# Reading a minibinder's interface with CutA

The target was the divalent-cation tolerance protein CutA from Planctomycetaceae. Its site for the binder spanned helical surface, a short loop and the C-terminal tail, mixing acidic side chains with arginines and a few nonpolar residues.

Target sequence: MSQTGCQLIYSTTSSVEEATSIGKTLVHERLAACVNILPGMQSIYQWQGQTEMAQEAVLLVKTTTDHSREVIARIETLHSYDCPAVVVLDIATGSLNYLNWLRDQVEE

Starting minibinder, 81 residues: GLSSREKLKKLKELRLAFANGREYDEEELRELLKEIFKNDPEYMKLVEEFFSDEKSYEEKISILMQLNSRMRRVVEEEENQ

This is the structural model for those sequences.
Amino acid sequence: MSQTGCQLIYSTTSSVEEATSIGKTLVHERLAACVNILPGMQSIYQWQGQTEMAQEAVLLVKTTTDHSREVIARIETLHSYDCPAVVVLDIATGSLNYLNWLRDQVEE
Amino acid sequence: GLSSREKLKKLKELRLAFANGREYDEEELRELLKEIFKNDPEYMKLVEEFFSDEKSYEEKISILMQLNSRMRRVVEEEENQ
Repeated sequence: MSQTGCQLIYSTTSSVEEATSIGKTLVHERLAACVNILPGMQSIYQWQGQTEMAQEAVLLVKTTTDHSREVIARIETLHSYDCPAVVVLDIATGSLNYLNWLRDQVEE
Repeated sequence: GLSSREKLKKLKELRLAFANGREYDEEELRELLKEIFKNDPEYMKLVEEFFSDEKSYEEKISILMQLNSRMRRVVEEEENQ
């Protein structure tokens, strides 16, 4: 159980444009306080016995535990991949003012 | 009845219960969504899809978020008049 009730959700997208589109939707729907998008990410993975490489972008989502399943579901439905990387990390601690701001952004 | 703001608050409570696998009154959700969207055929279609057997759990969460976003805009428009 997260001590802060806040979570960082890591996802990868095929492009910055996709990450931007998903991120805007999450913030507009108040599922995320903010998102960070990191271009120029390179994935290395095995596919059919061969090492493959792809250029991707990272989408980082700041949200709360109560909304994380909704964030996962929205990313999965908006994402171009059939099985996108979407992983939840608990925020163990952080700036009190920042975490209070985070929680306030996802309230209705 | 409930004000639009009160309906939005209730929708959020039911939505979060659904998304987190908690017990919720399904008939209450059905009646609330029908009341909110009775005069909006495009969104009423999404309400029908939510209750159908054709959508996955994740797709239903996404449908509820779309419905919630629409209701929030309605509330904001009413409060800006």

All structures and outcomes here were computed, by modelling each complex and scoring its interface, and none was checked by experiment. The binder faced CutA with helices 1 and 4. Each step mutated the baseline, meaning the best design so far, and was compared with it. Mutations always refer to the binder.

## The face of helix 4

Step 1 made S62W at a serine that hydrogen-bonded to the target's Arg74 and Thr77 and rested against the latter. The predicted effect was strongly negative. No reliable arrangement of the complex emerged, perhaps because a large indole ring could not fit where a small hydroxyl had sat.

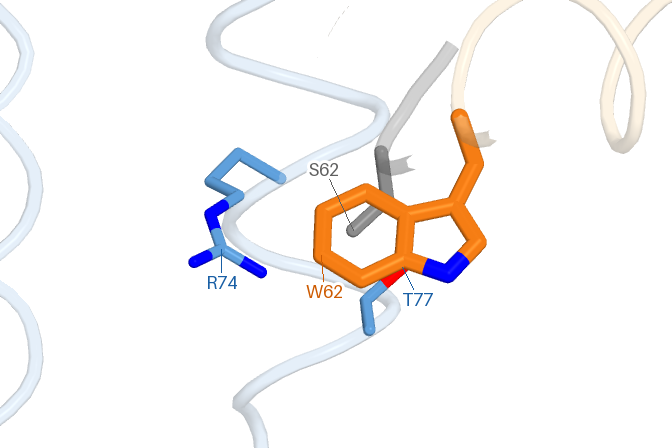
S62W beside target Arg74 and Thr77, with the old side chain in gray, the new one in orange and target residues in blue. Only one of the repeated predictions is pictured each time, with dashes for its possible hydrogen bonds; the text goes by what most predictions agree on, which may be fewer bonds.

Step 2, N68R, replaced an asparagine hydrogen-bonded to CutA's terminal Glu108. The variant was far superior by the score and became the baseline. Arg68 hydrogen-bonded to the backbone of target Glu29, lay against Leu31 and formed a salt bridge with Glu107. These contacts may have helped, as may the removal of asparagine itself.

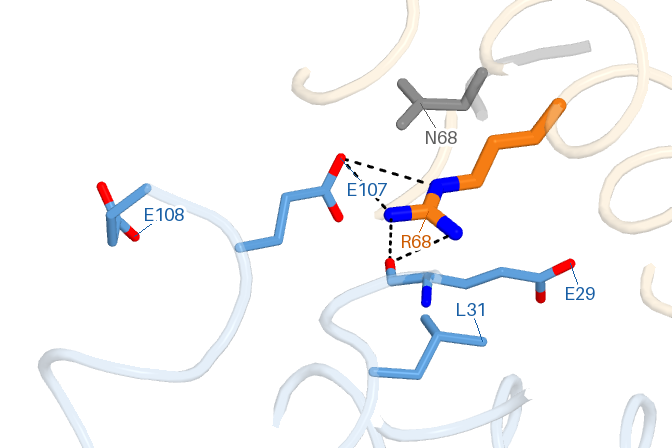
N68R with target Glu29, Leu31, Glu107 and Glu108.

Step 3 introduced E58T/M65V. Binder Glu58 had no consistent partner, while Met65 lay against the target's Leu31 and Glu70. The pair was predicted to strengthen binding, and both mutations were carried forward. The binder shifted position, with Thr58 meeting target Ala73 and Val65 touching Leu31, Glu70 and Arg74. Shorter side chains may have let the helix settle more snugly, but neither mutation could be credited alone.

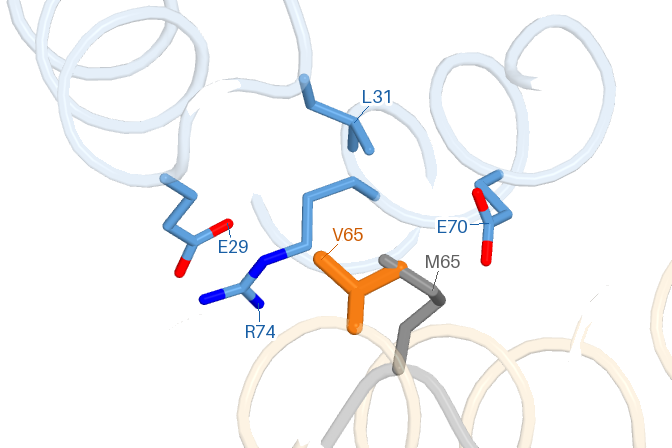
M65V among target Glu29, Leu31, Glu70 and Arg74.

## The acidic tail and the neighbouring target helix

In step 4, K12E reversed the charge of a helix 1 lysine that formed a salt bridge with target Asp66 and leaned on Glu108. The result was inferior by the score. Glu12 still touched Glu108, but now brought two negative charges together, so repulsion was a likely cause.

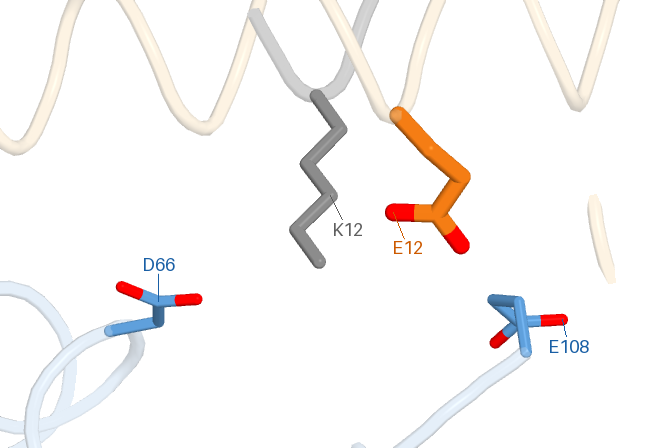
K12E with target Asp66 and Glu108.

Step 5 tried Q66E/R68T on helix 4. Gln66 rested on target Arg74, and Arg68 by now hydrogen-bonded to the target backbone at Glu29, Arg30 and Val106 while pairing with Glu108. The predicted effect was negative. Glu66 only grazed target Glu29 and Arg74, and Thr68 had no lasting contact. Either mutation, or both, could have been responsible.

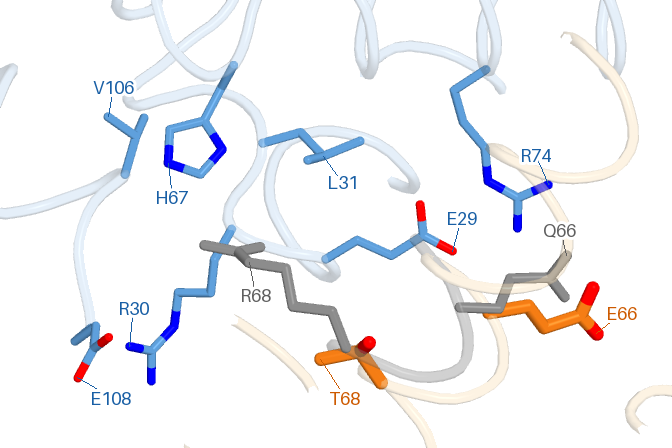
Q66E/R68T with target residues including Glu29, Arg30, Arg74, Val106 and Glu108.

Step 6, R15F, exchanged a helix 1 arginine that made salt bridges to the target's Glu70 and Glu108. It was predicted to weaken binding greatly. Phe15 found no regular partner on CutA. A phenyl ring cannot balance a carboxylate's charge, which suggested that the salt bridging had mattered.

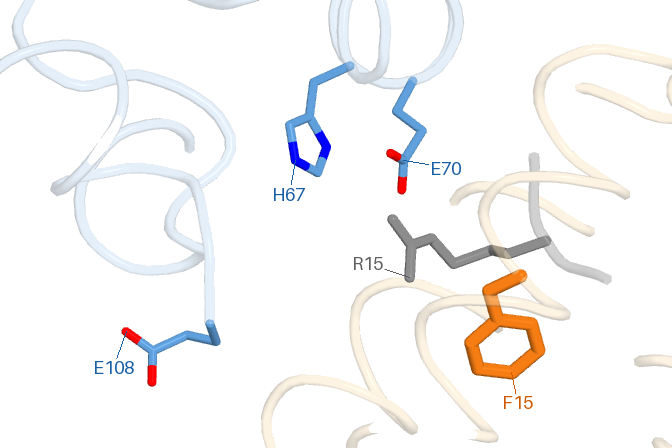
R15F near target His67, Glu70 and Glu108.

Step 7 made T58M where helix 4 touched target Ala73. By the score, methionine was inferior. Met58 reached target Ile72 as well as Ala73, but binder Arg5 and Leu8 let go of Glu108, and Lys12 lost its salt bridge to Asp66. The longer side chain may have altered how the binder sat, although its own contacts did not explain the decline.

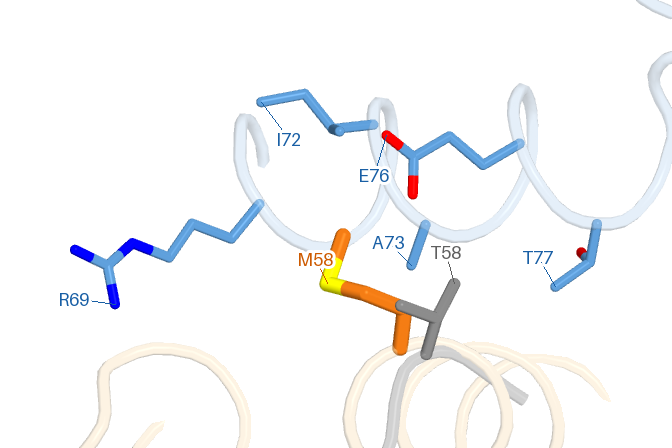
T58M with target Arg69, Ile72, Ala73, Glu76 and Thr77.

Step 8, R68S, replaced the arginine that paired with target Glu108 and bonded to the backbone of Glu29, Arg30 and Val106. The predicted effect was positive, and Ser68 joined Thr58 and Val65 in the baseline. The serine made no persistent contact, so its own interactions offered no explanation. Elsewhere, helix 1 traded partners: Lys12 and Asn20 bonded to the backbone of target Val106 and Asp66, respectively, and Ala19 met Glu70, while Arg5 and Leu8 withdrew from Glu108. A small residue may have left room for that arrangement.

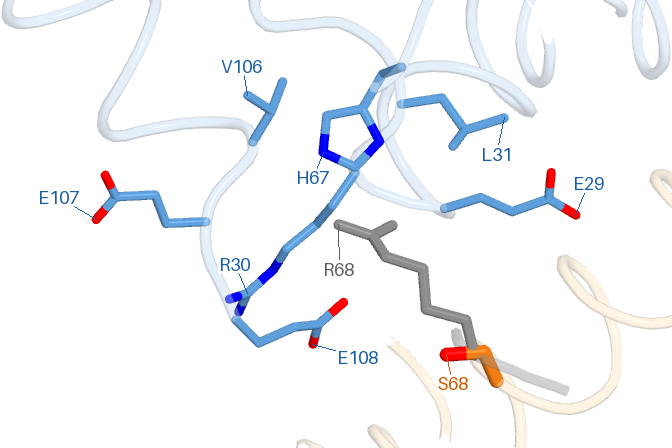
R68S with target residues including Glu29, Arg30, Val106 and Glu108.

## The middle of the interface

Step 9 made L16N at a helix 1 leucine that only brushed the target's Asp66, His67 and Glu70. The variant was far inferior by the score, and the binder could not be placed with confidence. Such light contacts hardly accounted for this. Leucine may instead have supported the binder's own fold, since asparagine is polar and less suited to helices.

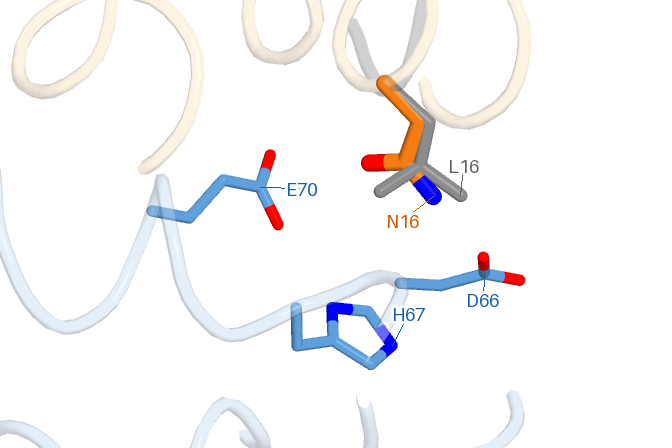
L16N laid onto the earlier design's pose, beside target Asp66, His67 and Glu70.

Step 10 combined V65H/R73T. Binder Val65 nestled among target Glu29, Leu31, Glu70 and Arg74, whereas binder Arg73 had no regular contact. Binding was predicted to weaken sharply. His65 kept only Glu29 and Leu31, Thr73 remained unengaged, and binder Ser62 lost its hold on target Thr77. A poorly fitting imidazole ring was a plausible cause, though the two mutations were not separated.

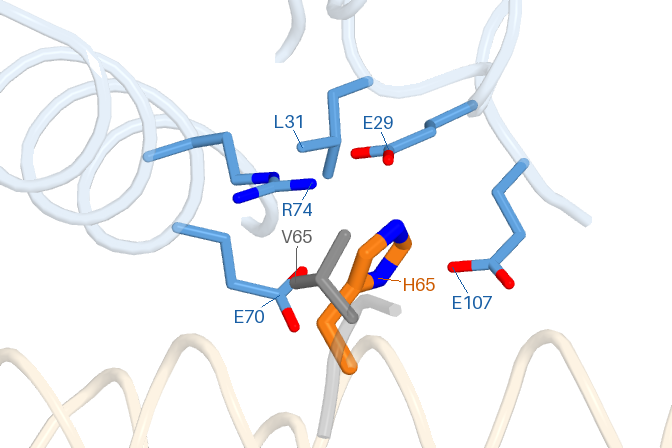
V65H among target Glu29, Leu31, Glu70, Arg74 and Glu107.

In step 11, T58M/S68N changed a threonine lying against target Ala73 and Glu76 and a serine with no fixed partner. The pair had a negative predicted effect. Met58 again touched target Ile72 and Ala73, Asn68 skimmed Glu108, and binder Lys12 lost its bond to Val106. Methionine alone had been unfavorable in step 7, so it might have sufficed here, leaving asparagine's part uncertain.

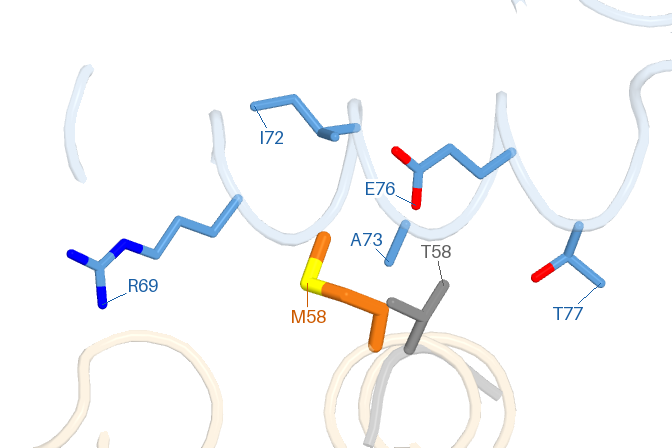
T58M beside target Arg69, Ile72, Ala73, Glu76 and Thr77.

## The charged patches and their neighbours

Step 12 introduced K12Y/E59H. Lys12 bonded to the backbone of target Val106 and formed a salt bridge with Glu108, while binder Glu59 scarcely reached target Thr77. This design was inferior by the score. Tyr12 lay against Glu108 without either polar interaction, and His59 stayed as marginal as the glutamate. That pointed toward the loss of lysine, without isolating it.

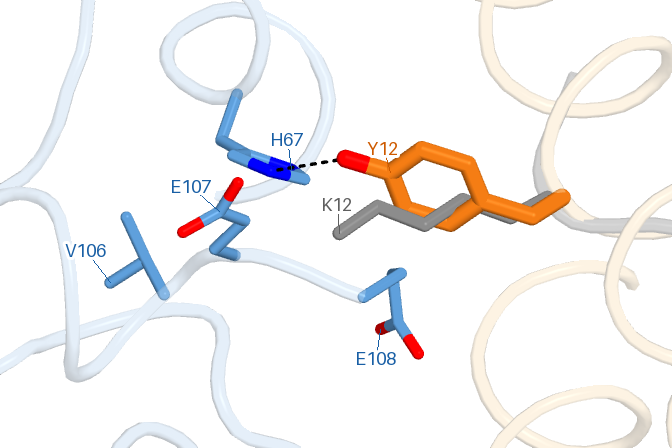
K12Y with target His67, Val106, Glu107 and Glu108.

Step 13, R5E/R72Q, replaced two binder arginines. Arg5 lightly touched target Glu108. Arg72 bonded to the backbone of target His28 and Glu29, paired with Glu108 and lay against the similarly charged Arg30. The mutations were predicted to weaken binding. Glu5 had no lasting contact, and Gln72 kept only its packing against Arg30. The lost bonds and a more negative binder facing an acidic site could both have contributed.

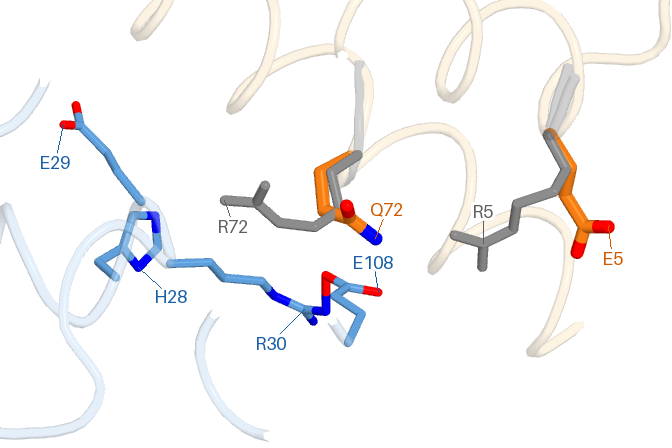
R5E/R72Q with target His28, Glu29, Arg30 and Glu108.

Step 14 made I61H/E76D on helix 4. Ile61 covered target Glu70 and Ala73, and binder Glu76 formed a salt bridge with target Arg30. A large negative effect was predicted. The binder moved, with His61 hydrogen-bonding to Glu70 but leaving Ala73, and Asp76 bonding to target His28 in place of Arg30. Lost nonpolar packing, the shorter acid's reach, or both may have outweighed the new hydrogen bonds.

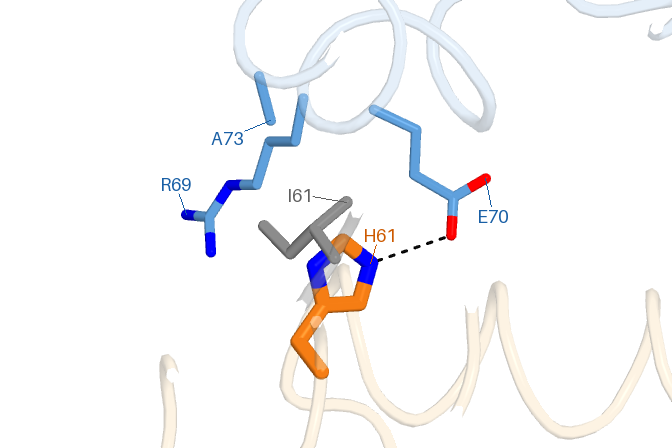
I61H against target Arg69, Glu70 and Ala73.

In step 15, R15M replaced the arginine that lay along target Glu70 and paired with its charge. Methionine was far inferior by the score and gave no dependable model of the complex. It is long and flexible like arginine but uncharged, which suggested that shape alone was not enough at this position.

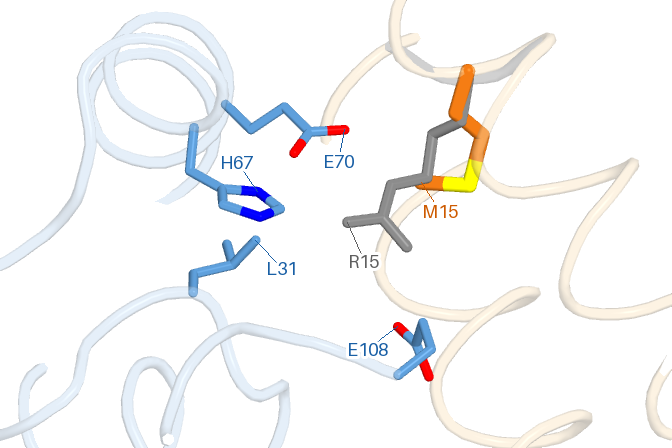
R15M laid onto the earlier design's pose, with target Leu31, His67, Glu70 and Glu108.

Step 16, R5P/R15F, changed both the arginine grazing target Glu108 and the one paired with Glu70. It was predicted to weaken binding severely, and the binder's placement was uncertain. Proline might have disturbed helix 1, but R15F alone had caused a large decline in step 6 and could have done so again.

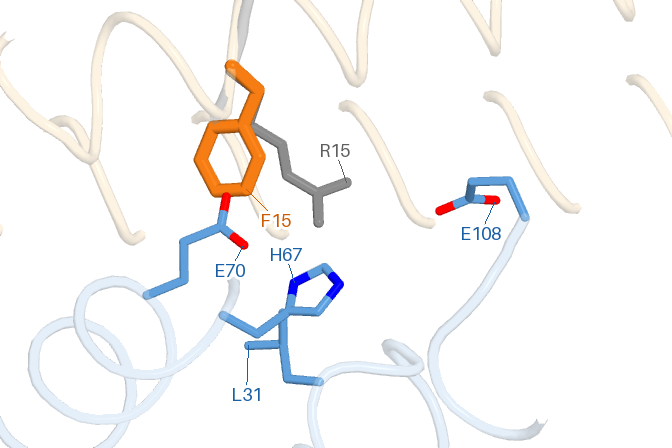
R15F laid onto the earlier design's pose, near target Leu31, His67, Glu70 and Glu108.

Step 17 made K12R at the lysine holding the target's Val106 backbone and Glu108. The predicted effect was essentially neutral, so the baseline kept lysine. Arg12 preserved the backbone bond and still touched Glu108, exchanging the salt bridge for a hydrogen bond to target His67. Either long, positive side chain appeared to suit this position.

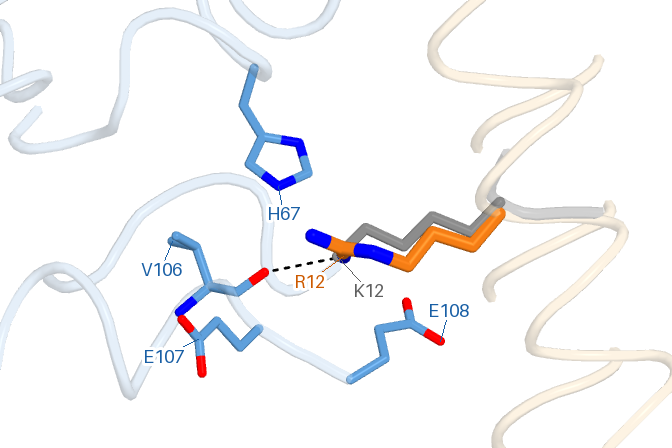
K12R with target His67, Val106, Glu107 and Glu108.

Step 18, S62F, returned to the serine hydrogen-bonded to target Arg74 and Thr77. By the score, the variant was far inferior. Phe62 rested on Arg74 without either bond, and binder Val65 and Gln66 lost contact with that arginine. Together with S62W, this suggested a tight, polar spot ill suited to aromatic rings.

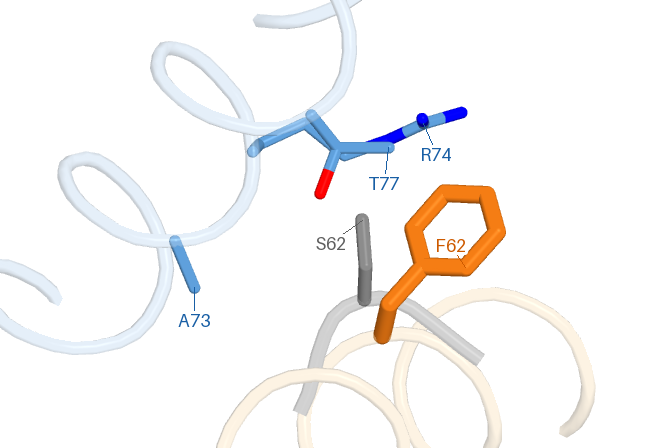
S62F beside target Ala73, Arg74 and Thr77.

In step 19, R72E reversed the charge of the arginine that sat against target Arg30, bonded to the His28 and Glu29 backbone and paired with Glu108. The predicted effect was negative. Glu72 gained a salt bridge with Arg30, but lost the backbone bonds and brought its charge close to Glu108. Relieving one repulsion apparently did not repay creating another and giving up hydrogen bond donors.

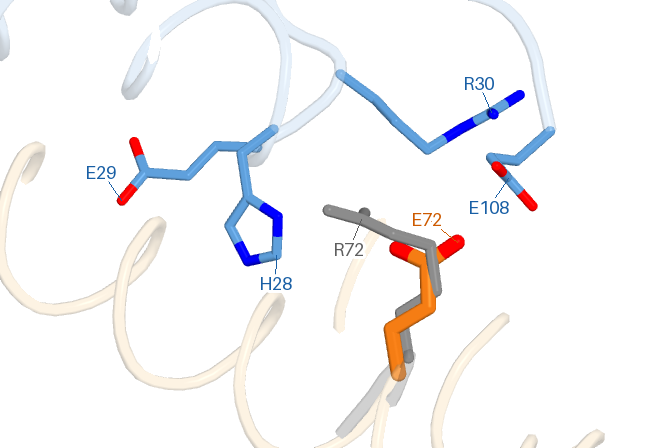
R72E with target His28, Glu29, Arg30 and Glu108.

## The interface as a whole

The best design was the baseline set in step 8. It carried E58T/M65V/N68S relative to the start, was far superior to it by the score, and had a confidently modelled interface.

Final sequence: GLSSREKLKKLKELRLAFANGREYDEEELRELLKEIFKNDPEYMKLVEEFFSDEKSYTEKISILVQLSSRMRRVVEEEENQ

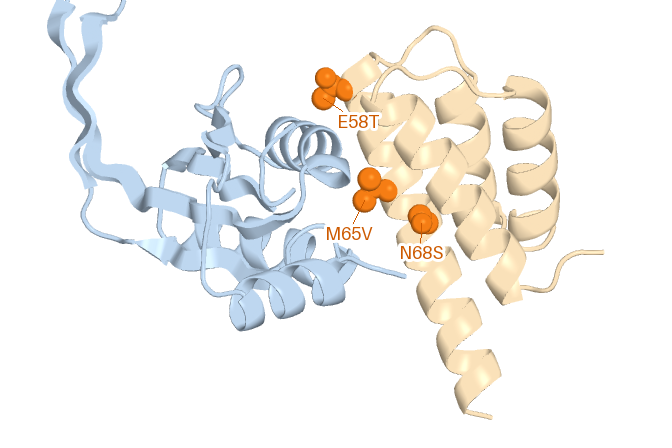
The whole final complex, with CutA in pale blue, the binder in pale orange and side chains that differ from the start as orange spheres.

On helix 1, the predictions favored positive charge facing CutA's acids: arginine at position 15 against target Glu70, and lysine or arginine at 12 beside the tail. They also favored keeping Leu16, despite its faint contact with the target.

On helix 4, they favored compact side chains, with Ser62 bonding to target Arg74 and Thr77, Thr58 and Ile61 over target Ala73, and Val65 against Leu31. Farther along, binder Arg72 donated bonds to the target backbone and binder Glu76 paired with target Arg30. The support for binder Ile61, Val65 and Glu76 came only from paired mutations. At position 68, arginine outranked asparagine, yet serine later outranked arginine without any persistent contact of its own.

The predictions argued against aromatic rings at binder position 62, uncharged replacements at 15, acids at 12 or 72, asparagine at 16 and methionine at 58.